Designing a minibinder against a HigA family antidote protein

The chemical problem at this site was to cover a patch of hydrophobic side chains, mostly on helices, while accommodating the acidic residues among and around them. The target was a HigA family addiction module antidote protein from Bacteroidota, possibly a single domain of it, and the binder was a 66-residue miniprotein.

Target sequence: MHPSKILKEEFVEPLEITAYKLSKETFIPKCRVREILKGNRRITADRALRLSKFFGTSAKFCRELQEDYDLEEEKTSKSSEFESIKQANCNV

Starting binder: QNNLSSNQKMAILHKQFSTKYTILRNEAKELVKKTGSKEAKKQLKEYDRLAKFYAKRAEMYIKKAQ

Predicted starting complex, target first:
């Protein structure tokens, strides 16, 4: 589940919020807002806080969605590399 | 540590939004009774649409979490 798709389809579009209004109210540049909504730019912690404030969601909402997405992408793209990492030998 | 799945978190969020717009819809309904204005009637319709939209999305995420 891509965070940009959730943001666009479940919040921006139903509330009829333009990229301009979103940019103006969050202080994120308009071109950056459009890239985020298209899924071409990730939602950093700074952007997540701004978006959460604007939409009235928890500060963690966008960050947790992006973190879950990022972890799944890394797991999928680097699976064999990660499988080569051996768990530490810990006897306690 | 967060014990909730992503679907459970989304259900909670959409339920919160549904509740918000239900409250706003009820307030707009009272304003329509008092004034009858076109603006109040438009607000009532819009808040009702949003309350229903987020309730339906919340139910969808509840089912996905099962």
């Amino acid at each position: 589940m891509h965070p940009s798709k959730i943001l666009k389809e479940e919040f921006v579009e139903p509330l009829e919020i333009t990229a301009y209004k979103l940019s103006k109210e969050t202080f994120i540049p308009k071109c950056r807002v459009r890239e985020i909504l298209k899924g071409n730019r990730r939602i950093t912690a700074d952007r997540a806080l701004r978006l959460s404030k604007f939409f009235g969601t928890s500060a963690k909402f966008c960050r947790e969605l992006q973190e879950d997405y990022d972890l799944e992408e890394e797991k999928t793209s680097k699976s064999s590399e990660f499988e080569s990492i051996k768990q530490a030998n810990c006897n306690v | 540590q967060n014990n909730l799945s992503s679907n459970q978190k989304m259900a909670i969020l959409h339920k919160q939004f549904s509740t918000k717009y239900t409250i706003l819809r009820n307030e707009a309904k009272e304003l329509v009774k008092k004034t009858g204005s076109k603006e109040a009637k438009k607000q009532l319709k819009e808040y009702d649409r949003l309350a229903k939209f987020y309730a339906k999305r919340a139910e969808m995420y509840i089912k996905k979490a099962q």

All structures and outcomes here were computed, by predicting each complex and scoring its interface, and none was measured.

The binder's first helix lay across the target's Ile6, Phe11 and Phe61, while its second faced the target's Glu10, Pro14 and Leu15. Every mutation was made in the binder, and each mutant was compared with the working design, the best one found up to that point.

The first mutant changed serine 6 to threonine and histidine 14 to phenylalanine, both in the first helix. Ser6 had hydrogen-bonded to the target's Asp68, while His14 had hydrogen-bonded to its Glu10 and rested on its Phe11. The modelled interface improved, and both mutations entered the working design. Thr6 kept the bond to Asp68, and Phe14 packed against Glu10 and Phe11. A nonpolar ring may have suited this spot better than a polar one, though the two mutations were not tested separately.

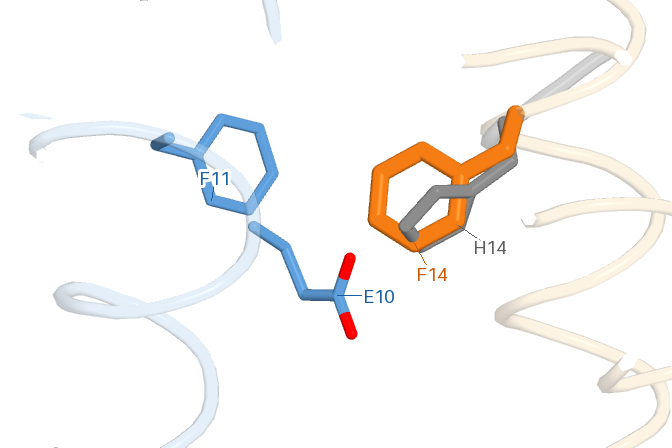
Histidine 14 to phenylalanine beside the target's Glu10 and Phe11, with the old side chain in gray, the new one in orange and target residues in blue. In every panel, a dashed line is a polar contact in that particular model; the text follows the consensus of the predictions, so the two can differ.

Lysine 9 to alanine was paired with phenylalanine 14 to asparagine. Lys9 had lain against the target's Phe61 and formed a salt bridge with its Glu64, and Phe14 had covered its Glu10 and Phe11. This mutant ranked far worse and was dropped. Ala9 still touched Phe61 but had no charge to offer, and Asn14 hydrogen-bonded to Glu10 while leaving Phe11. The new bond apparently could not repay the lost salt bridge and ring packing.

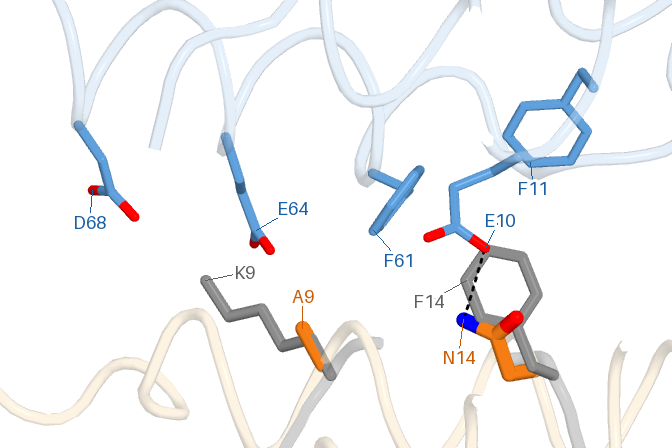
Lysine 9 to alanine and phenylalanine 14 to asparagine, with the target's Glu10, Phe11, Phe61, Glu64 and Asp68.

Next came phenylalanine 17 to histidine and leucine 50 to methionine, one in each helix. Phe17 had sat against the target's Phe11 and Thr57, and Leu50 against its Leu15. The pair was predicted to be severely damaging and was not kept. The complex could not be modelled with confidence, so no new contacts could be read. Putting a polar ring on a hydrophobic patch was one plausible cause.

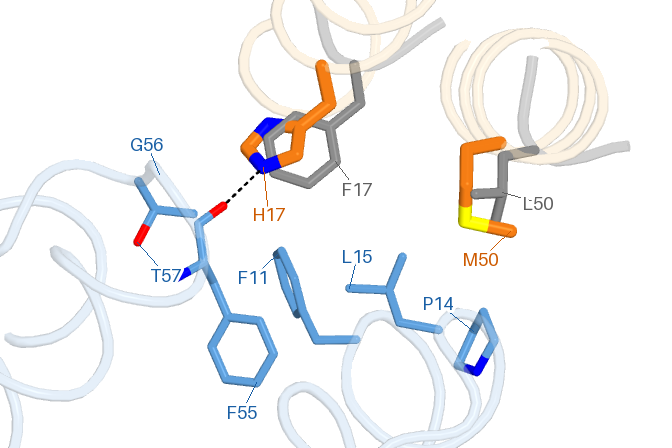
Phenylalanine 17 to histidine and leucine 50 to methionine, with the target's Phe11, Pro14, Leu15 and Phe55 to Thr57.

Another mutant combined lysine 9 to methionine with tyrosine 21 to tryptophan. Lys9 had its contacts with the target's Phe61 and Glu64, whereas Tyr21 only grazed the target's Leu15. The result was inferior by the score, and the working design stood. Trp21 settled onto Leu15, but Met9 shifted to the target's Lys60. Losing the salt bridge may have outweighed the added packing.

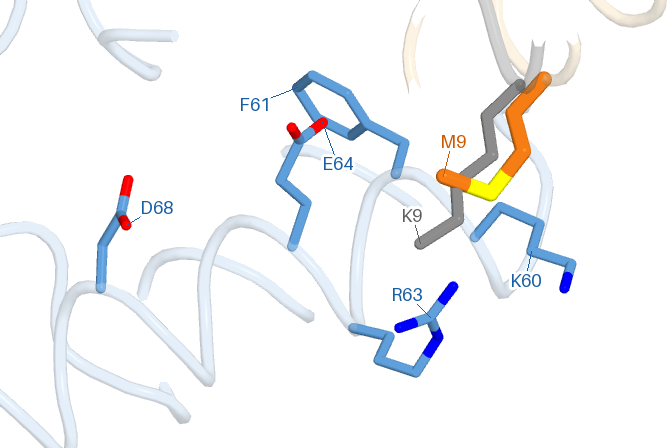
Lysine 9 to methionine, with the target's Lys60, Phe61, Arg63, Glu64 and Asp68.

Glutamate 59 to isoleucine altered a second-helix residue that had no stable contact with the target. The mutation was predicted to be neutral and was not adopted. Ile59 made no lasting contact either, which probably explained the indifference.

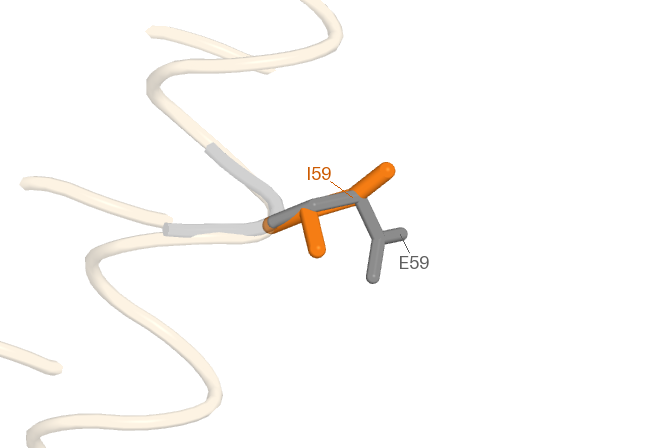
Glutamate 59 to isoleucine, with no target residue near enough to draw.

Arginine 49 to glutamate reversed a charge on the same helix, where Arg49 had donated a hydrogen bond to the backbone of the target's Pro14. The modelled interface deteriorated sharply, so arginine stayed. Glu49 found no steady partner. A carboxylate cannot donate that bond, and the target's nearby Glu16 may also have repelled it.

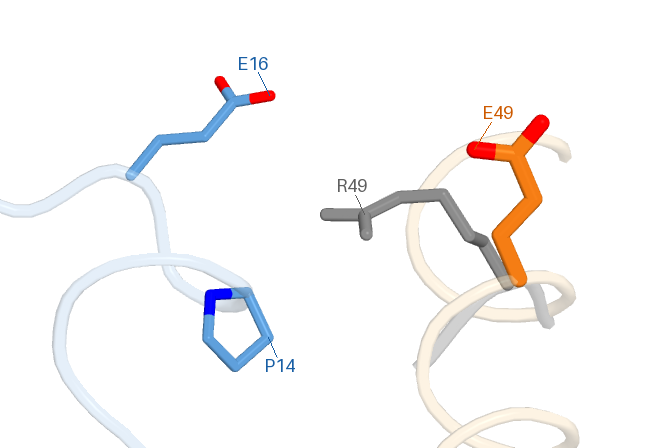
Arginine 49 to glutamate, with the target's Pro14 and Glu16.

Phenylalanine 17 to leucine, made alone, replaced the ring that had lain on the target's Phe11 and Thr57. It was predicted to be strongly deleterious and was discarded. Leu17 held on to Phe11 but no longer reached Thr57. Hydrophobicity alone seemed insufficient here, and the breadth of the flat ring probably mattered.

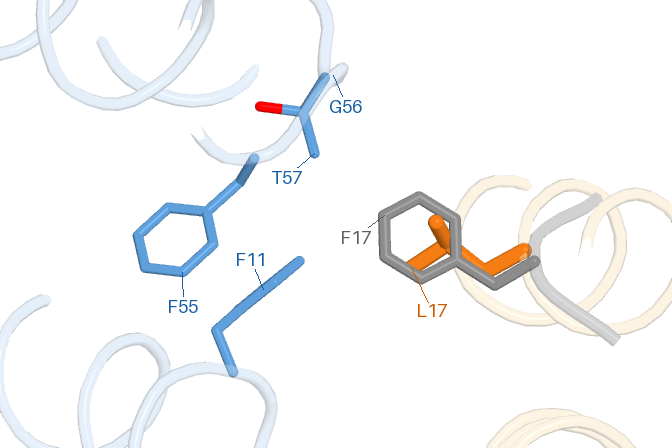
Phenylalanine 17 to leucine, with the target's Phe11, Phe55, Gly56 and Thr57.

Asparagine 2 to proline was tried together with leucine 13 to valine. Asn2, in the N-terminal loop, had no regular partner, while Leu13, in the first helix, had touched the target's Phe11, Thr57 and Phe61. The mutant ranked better and became the working design. Pro2 stayed clear of the target, and Val13 touched only Phe61. These contacts did not explain the gain, which could have come from either mutation.

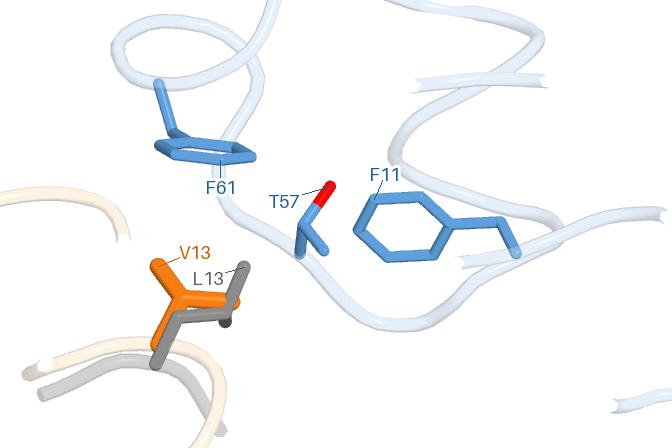
Leucine 13 to valine, with the target's Phe11, Thr57 and Phe61.

Methionine 10 to tryptophan and phenylalanine 14 to methionine changed residues a helical turn apart. Met10 had packed on the target's Ile6 and Phe61, and Phe14 on its Glu10 and Phe11. The combination was predicted to be damaging and was set aside. Trp10 additionally reached the target's Phe11 and Leu65, and Met14 kept the same partners as the ring it replaced. Wider contact did not mean better fit, perhaps because the indole was too bulky or the methionine too flexible.

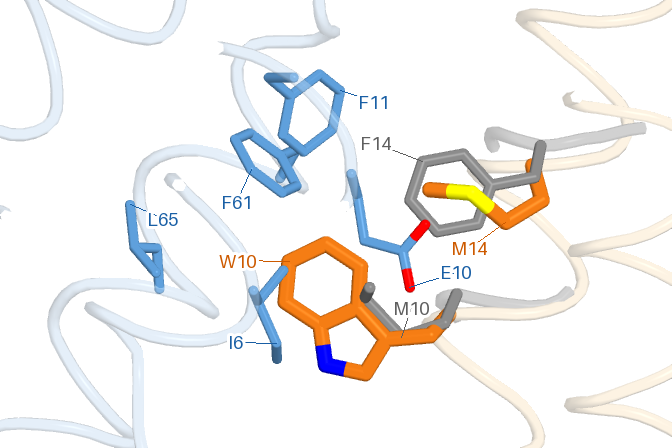
Methionine 10 to tryptophan and phenylalanine 14 to methionine, with the target's Ile6, Glu10, Phe11, Phe61 and Leu65.

Glutamine 16 to glutamate put a charge on a first-helix position that had not engaged the target. It was predicted to be tolerated, with no real gain, and was left out. The new side chain also stayed off the interface, presumably too far from the target's acids to matter.

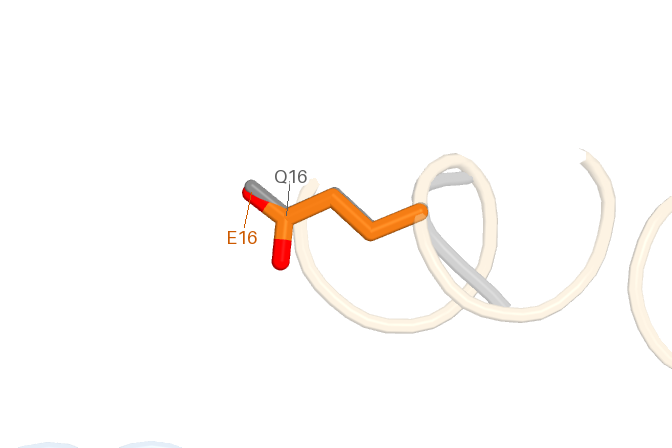
Glutamine 16 to glutamate, with no target residue within drawing range.

Phenylalanine 17 to valine was coupled with phenylalanine 53 to methionine. The first ring had covered the target's Phe11 and Thr57, and the second its Pro14. By the score this mutant was greatly inferior, and it was rejected. Met53 remained on Pro14, but Val17 merely brushed its surroundings. The binder's Lys20 gained a bond to the backbone of the target's Gly56, while its Thr6 lost the bond to Asp68 and its Arg49 lost a salt bridge to Glu16. Too small a residue at 17 may have let the binder shift.

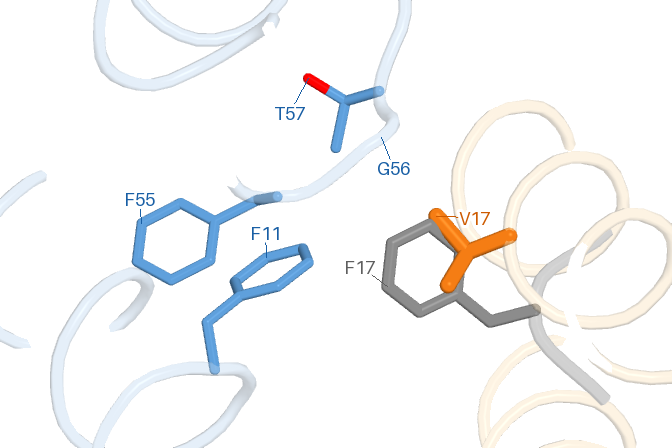
Phenylalanine 17 to valine, with the target's Phe11, Phe55, Gly56 and Thr57.

Valine 13 to isoleucine accompanied phenylalanine 14 to asparagine. Val13 had touched the target's Phe61, and Phe14 its Glu10 and Phe11. The modelled interface deteriorated greatly, and neither mutation was retained. Ile13 extended to the target's Thr57, while Asn14 again traded packing for a hydrogen bond to Glu10. Both Asn14 mutants had fared very poorly, which suggested, without isolating it, that the ring was important.

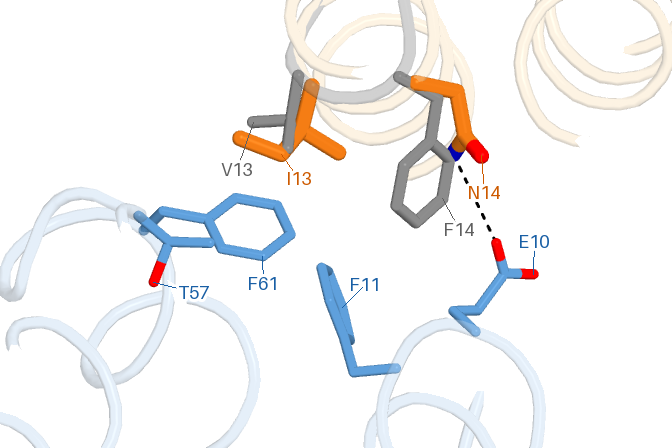
Valine 13 to isoleucine and phenylalanine 14 to asparagine, with the target's Glu10, Phe11, Thr57 and Phe61.

In the second helix, leucine 50 to arginine was joined by tyrosine 54 to methionine. Leu50 had rested on the target's Leu15, and Tyr54 had hydrogen-bonded to the backbone of its Glu10. The mutant ranked much worse and went no further. Both new residues lay against Leu15, and the backbone bond was gone. The missing hydroxyl, a charge beside a hydrophobic residue, or both could have been responsible.

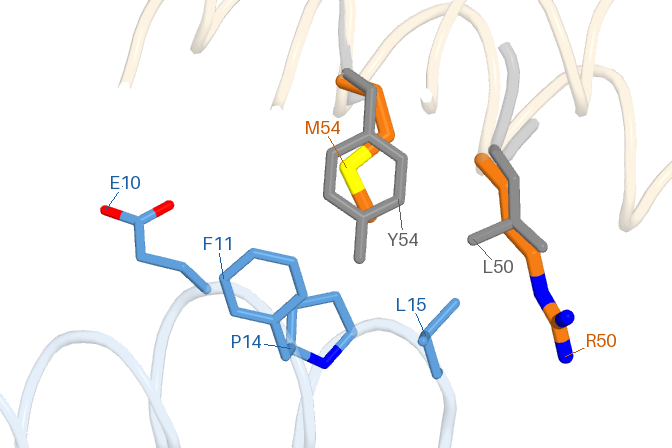
Leucine 50 to arginine and tyrosine 54 to methionine, with the target's Glu10, Phe11, Pro14 and Leu15.

Methionine 10 to lysine was made alongside phenylalanine 53 to leucine. Met10 had lain on the target's Ile6 and Phe61, and Phe53 on its Pro14. Together they were predicted to be highly deleterious, leaving the working design unchanged. Each new residue kept the old partners, although the binder's Lys9 came off Phe61 and its Tyr61 came off the target's Met1. Lys10 probably paid a cost for bringing a charge into nonpolar surroundings, and Leu53 may have covered the proline less well.

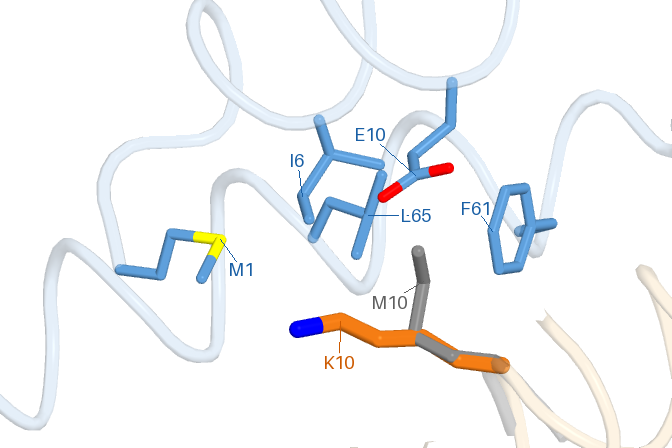
Methionine 10 to lysine, with the target's Met1, Ile6, Glu10, Phe61 and Leu65.

Threonine 6 to asparagine was combined with phenylalanine 17 to tyrosine. Thr6 had hydrogen-bonded to the target's Asp68, and Phe17 had packed on its Phe11 and Thr57. The pair ranked worse and was not taken up. Asn6 touched Asp68 without bonding, and the binder's Lys9 lost a salt bridge to that same aspartate. Tyr17 stayed on Phe11 and bonded to the backbone of the target's Phe55, but left Thr57. The new bond seemingly did not offset these losses.

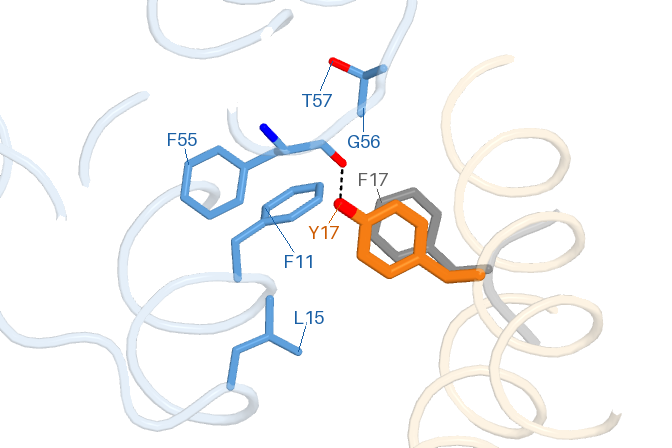
Phenylalanine 17 to tyrosine, with the target's Phe11, Leu15, Phe55, Gly56 and Thr57.

Methionine 10 to leucine was a single mutation at the residue lying on the target's Ile6 and Phe61. It was predicted to be beneficial and was carried into the working design. Leu10 kept both partners and added the target's Met1, although the binder's Lys9 slipped off Phe61. A compact, uncharged and less flexible side chain probably fitted this hollow more snugly.

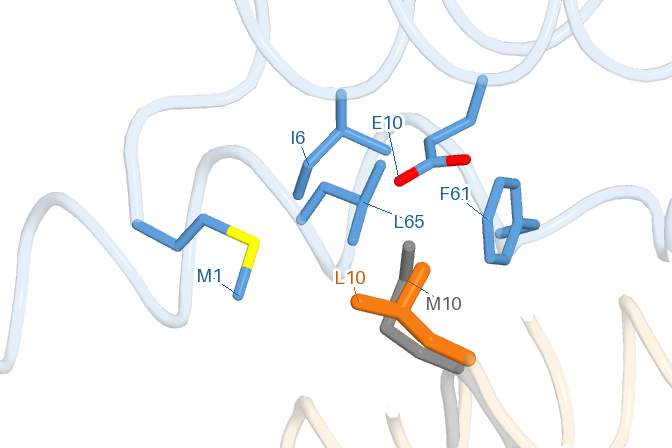
Methionine 10 to leucine, with the target's Met1, Ile6, Glu10, Phe61 and Leu65.

Valine 13 to leucine restored the starting residue, in company with glutamine 43 to methionine in the second helix. Val13 had touched the target's Phe61, and Gln43 had no consistent contact. The modelled interface deteriorated, and both were discarded. Leu13 reached the target's Thr57 as well as Phe61, while Met43 stayed off the target. This agreed with a preference for the smaller valine, although an indirect effect of Met43 could not be excluded.

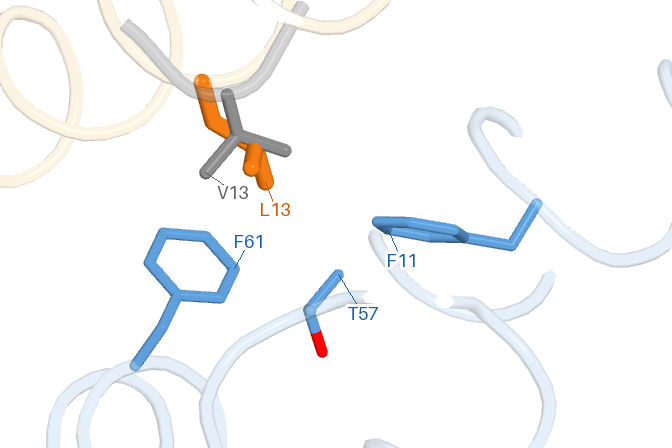
Valine 13 to leucine, with the target's Phe11, Thr57 and Phe61.

Valine 13 to isoleucine returned, this time with phenylalanine 53 to histidine. The old residues had rested on the target's Phe61 and Pro14, respectively. The mutant was inferior by the score and was not kept. Both contacts persisted and the binder's Lys9 regained Phe61, so the contacts offered no clear explanation. Crowding at 13 or a more polar ring on the proline might have contributed.

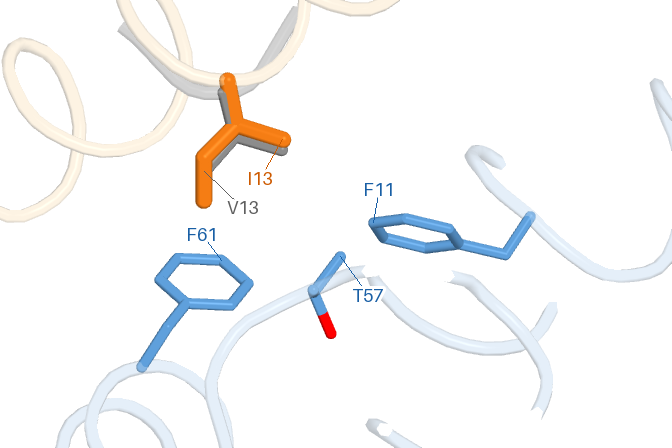
Valine 13 to isoleucine, with the target's Phe11, Thr57 and Phe61.

Arginine 57 to asparagine shortened a second-helix residue that had formed a salt bridge with the target's Glu10. The mutation was predicted to be damaging, and arginine was retained. Asn57 still hydrogen-bonded to Glu10, but the binder's Tyr61 lost both its bond and its packing there, and some new packing elsewhere did not compensate. The long, charged arginine may have held the glutamate where the tyrosine could meet it.

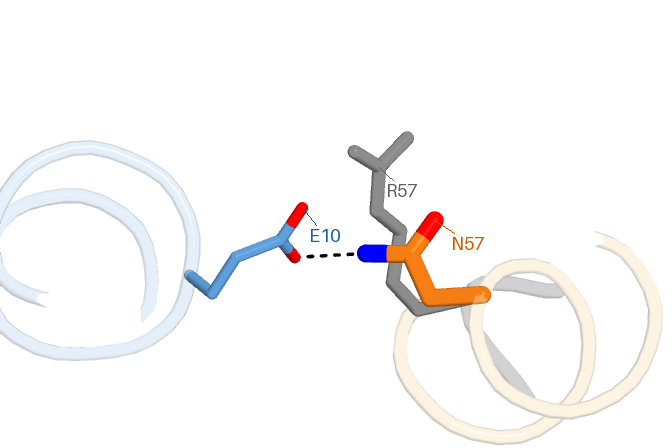
Arginine 57 to asparagine, with the target's Glu10.

The best design overall carried asparagine 2 to proline, serine 6 to threonine, methionine 10 to leucine, leucine 13 to valine and histidine 14 to phenylalanine. It ranked far better than the start, and its interface was predicted with confidence.

Final binder: QPNLSTNQKLAIVFKQFSTKYTILRNEAKELVKKTGSKEAKKQLKEYDRLAKFYAKRAEMYIKKAQ

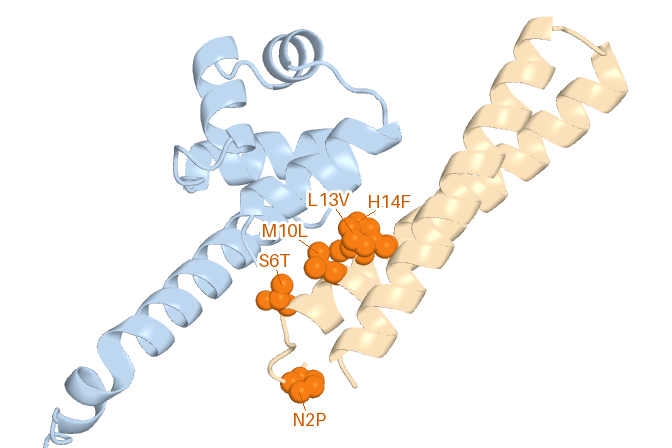
The whole final complex, with the target in pale blue, the binder in pale orange and the side chains that differ from the start as orange spheres.

The predictions favored a closely fitted nonpolar face on the binder's first helix: Leu10 against the target's Met1, Ile6 and Phe61, Val13 against its Phe61, and Phe14 and Phe17 against its Phe11. On the second helix, the binder's Leu50 and Phe53 covered the target's Leu15 and Pro14. Around this core the predictions favored hydrogen-bond donors and positive charges. The binder's Thr6 met the target's Asp68, its Lys9 met Glu64 and Asp68, its Arg49 met Glu16 and the Pro14 backbone, and its Tyr54, Arg57 and Tyr61 converged on Glu10.

Single mutations gave the firmest evidence, supporting leucine at binder position 10, phenylalanine at 17 and arginine at 49 and 57, while positions 16 and 59 were indifferent to the changes tried. Paired mutations argued more tentatively against bulk or charge at 10, anything larger than valine at 13, and removing the charge at 9 or the rings at 14, 53 and 54. Overall, the predictions favored keeping the aromatic cover and the charged partners of the target's acids over trading either for an extra contact or a neutral hydrogen bond.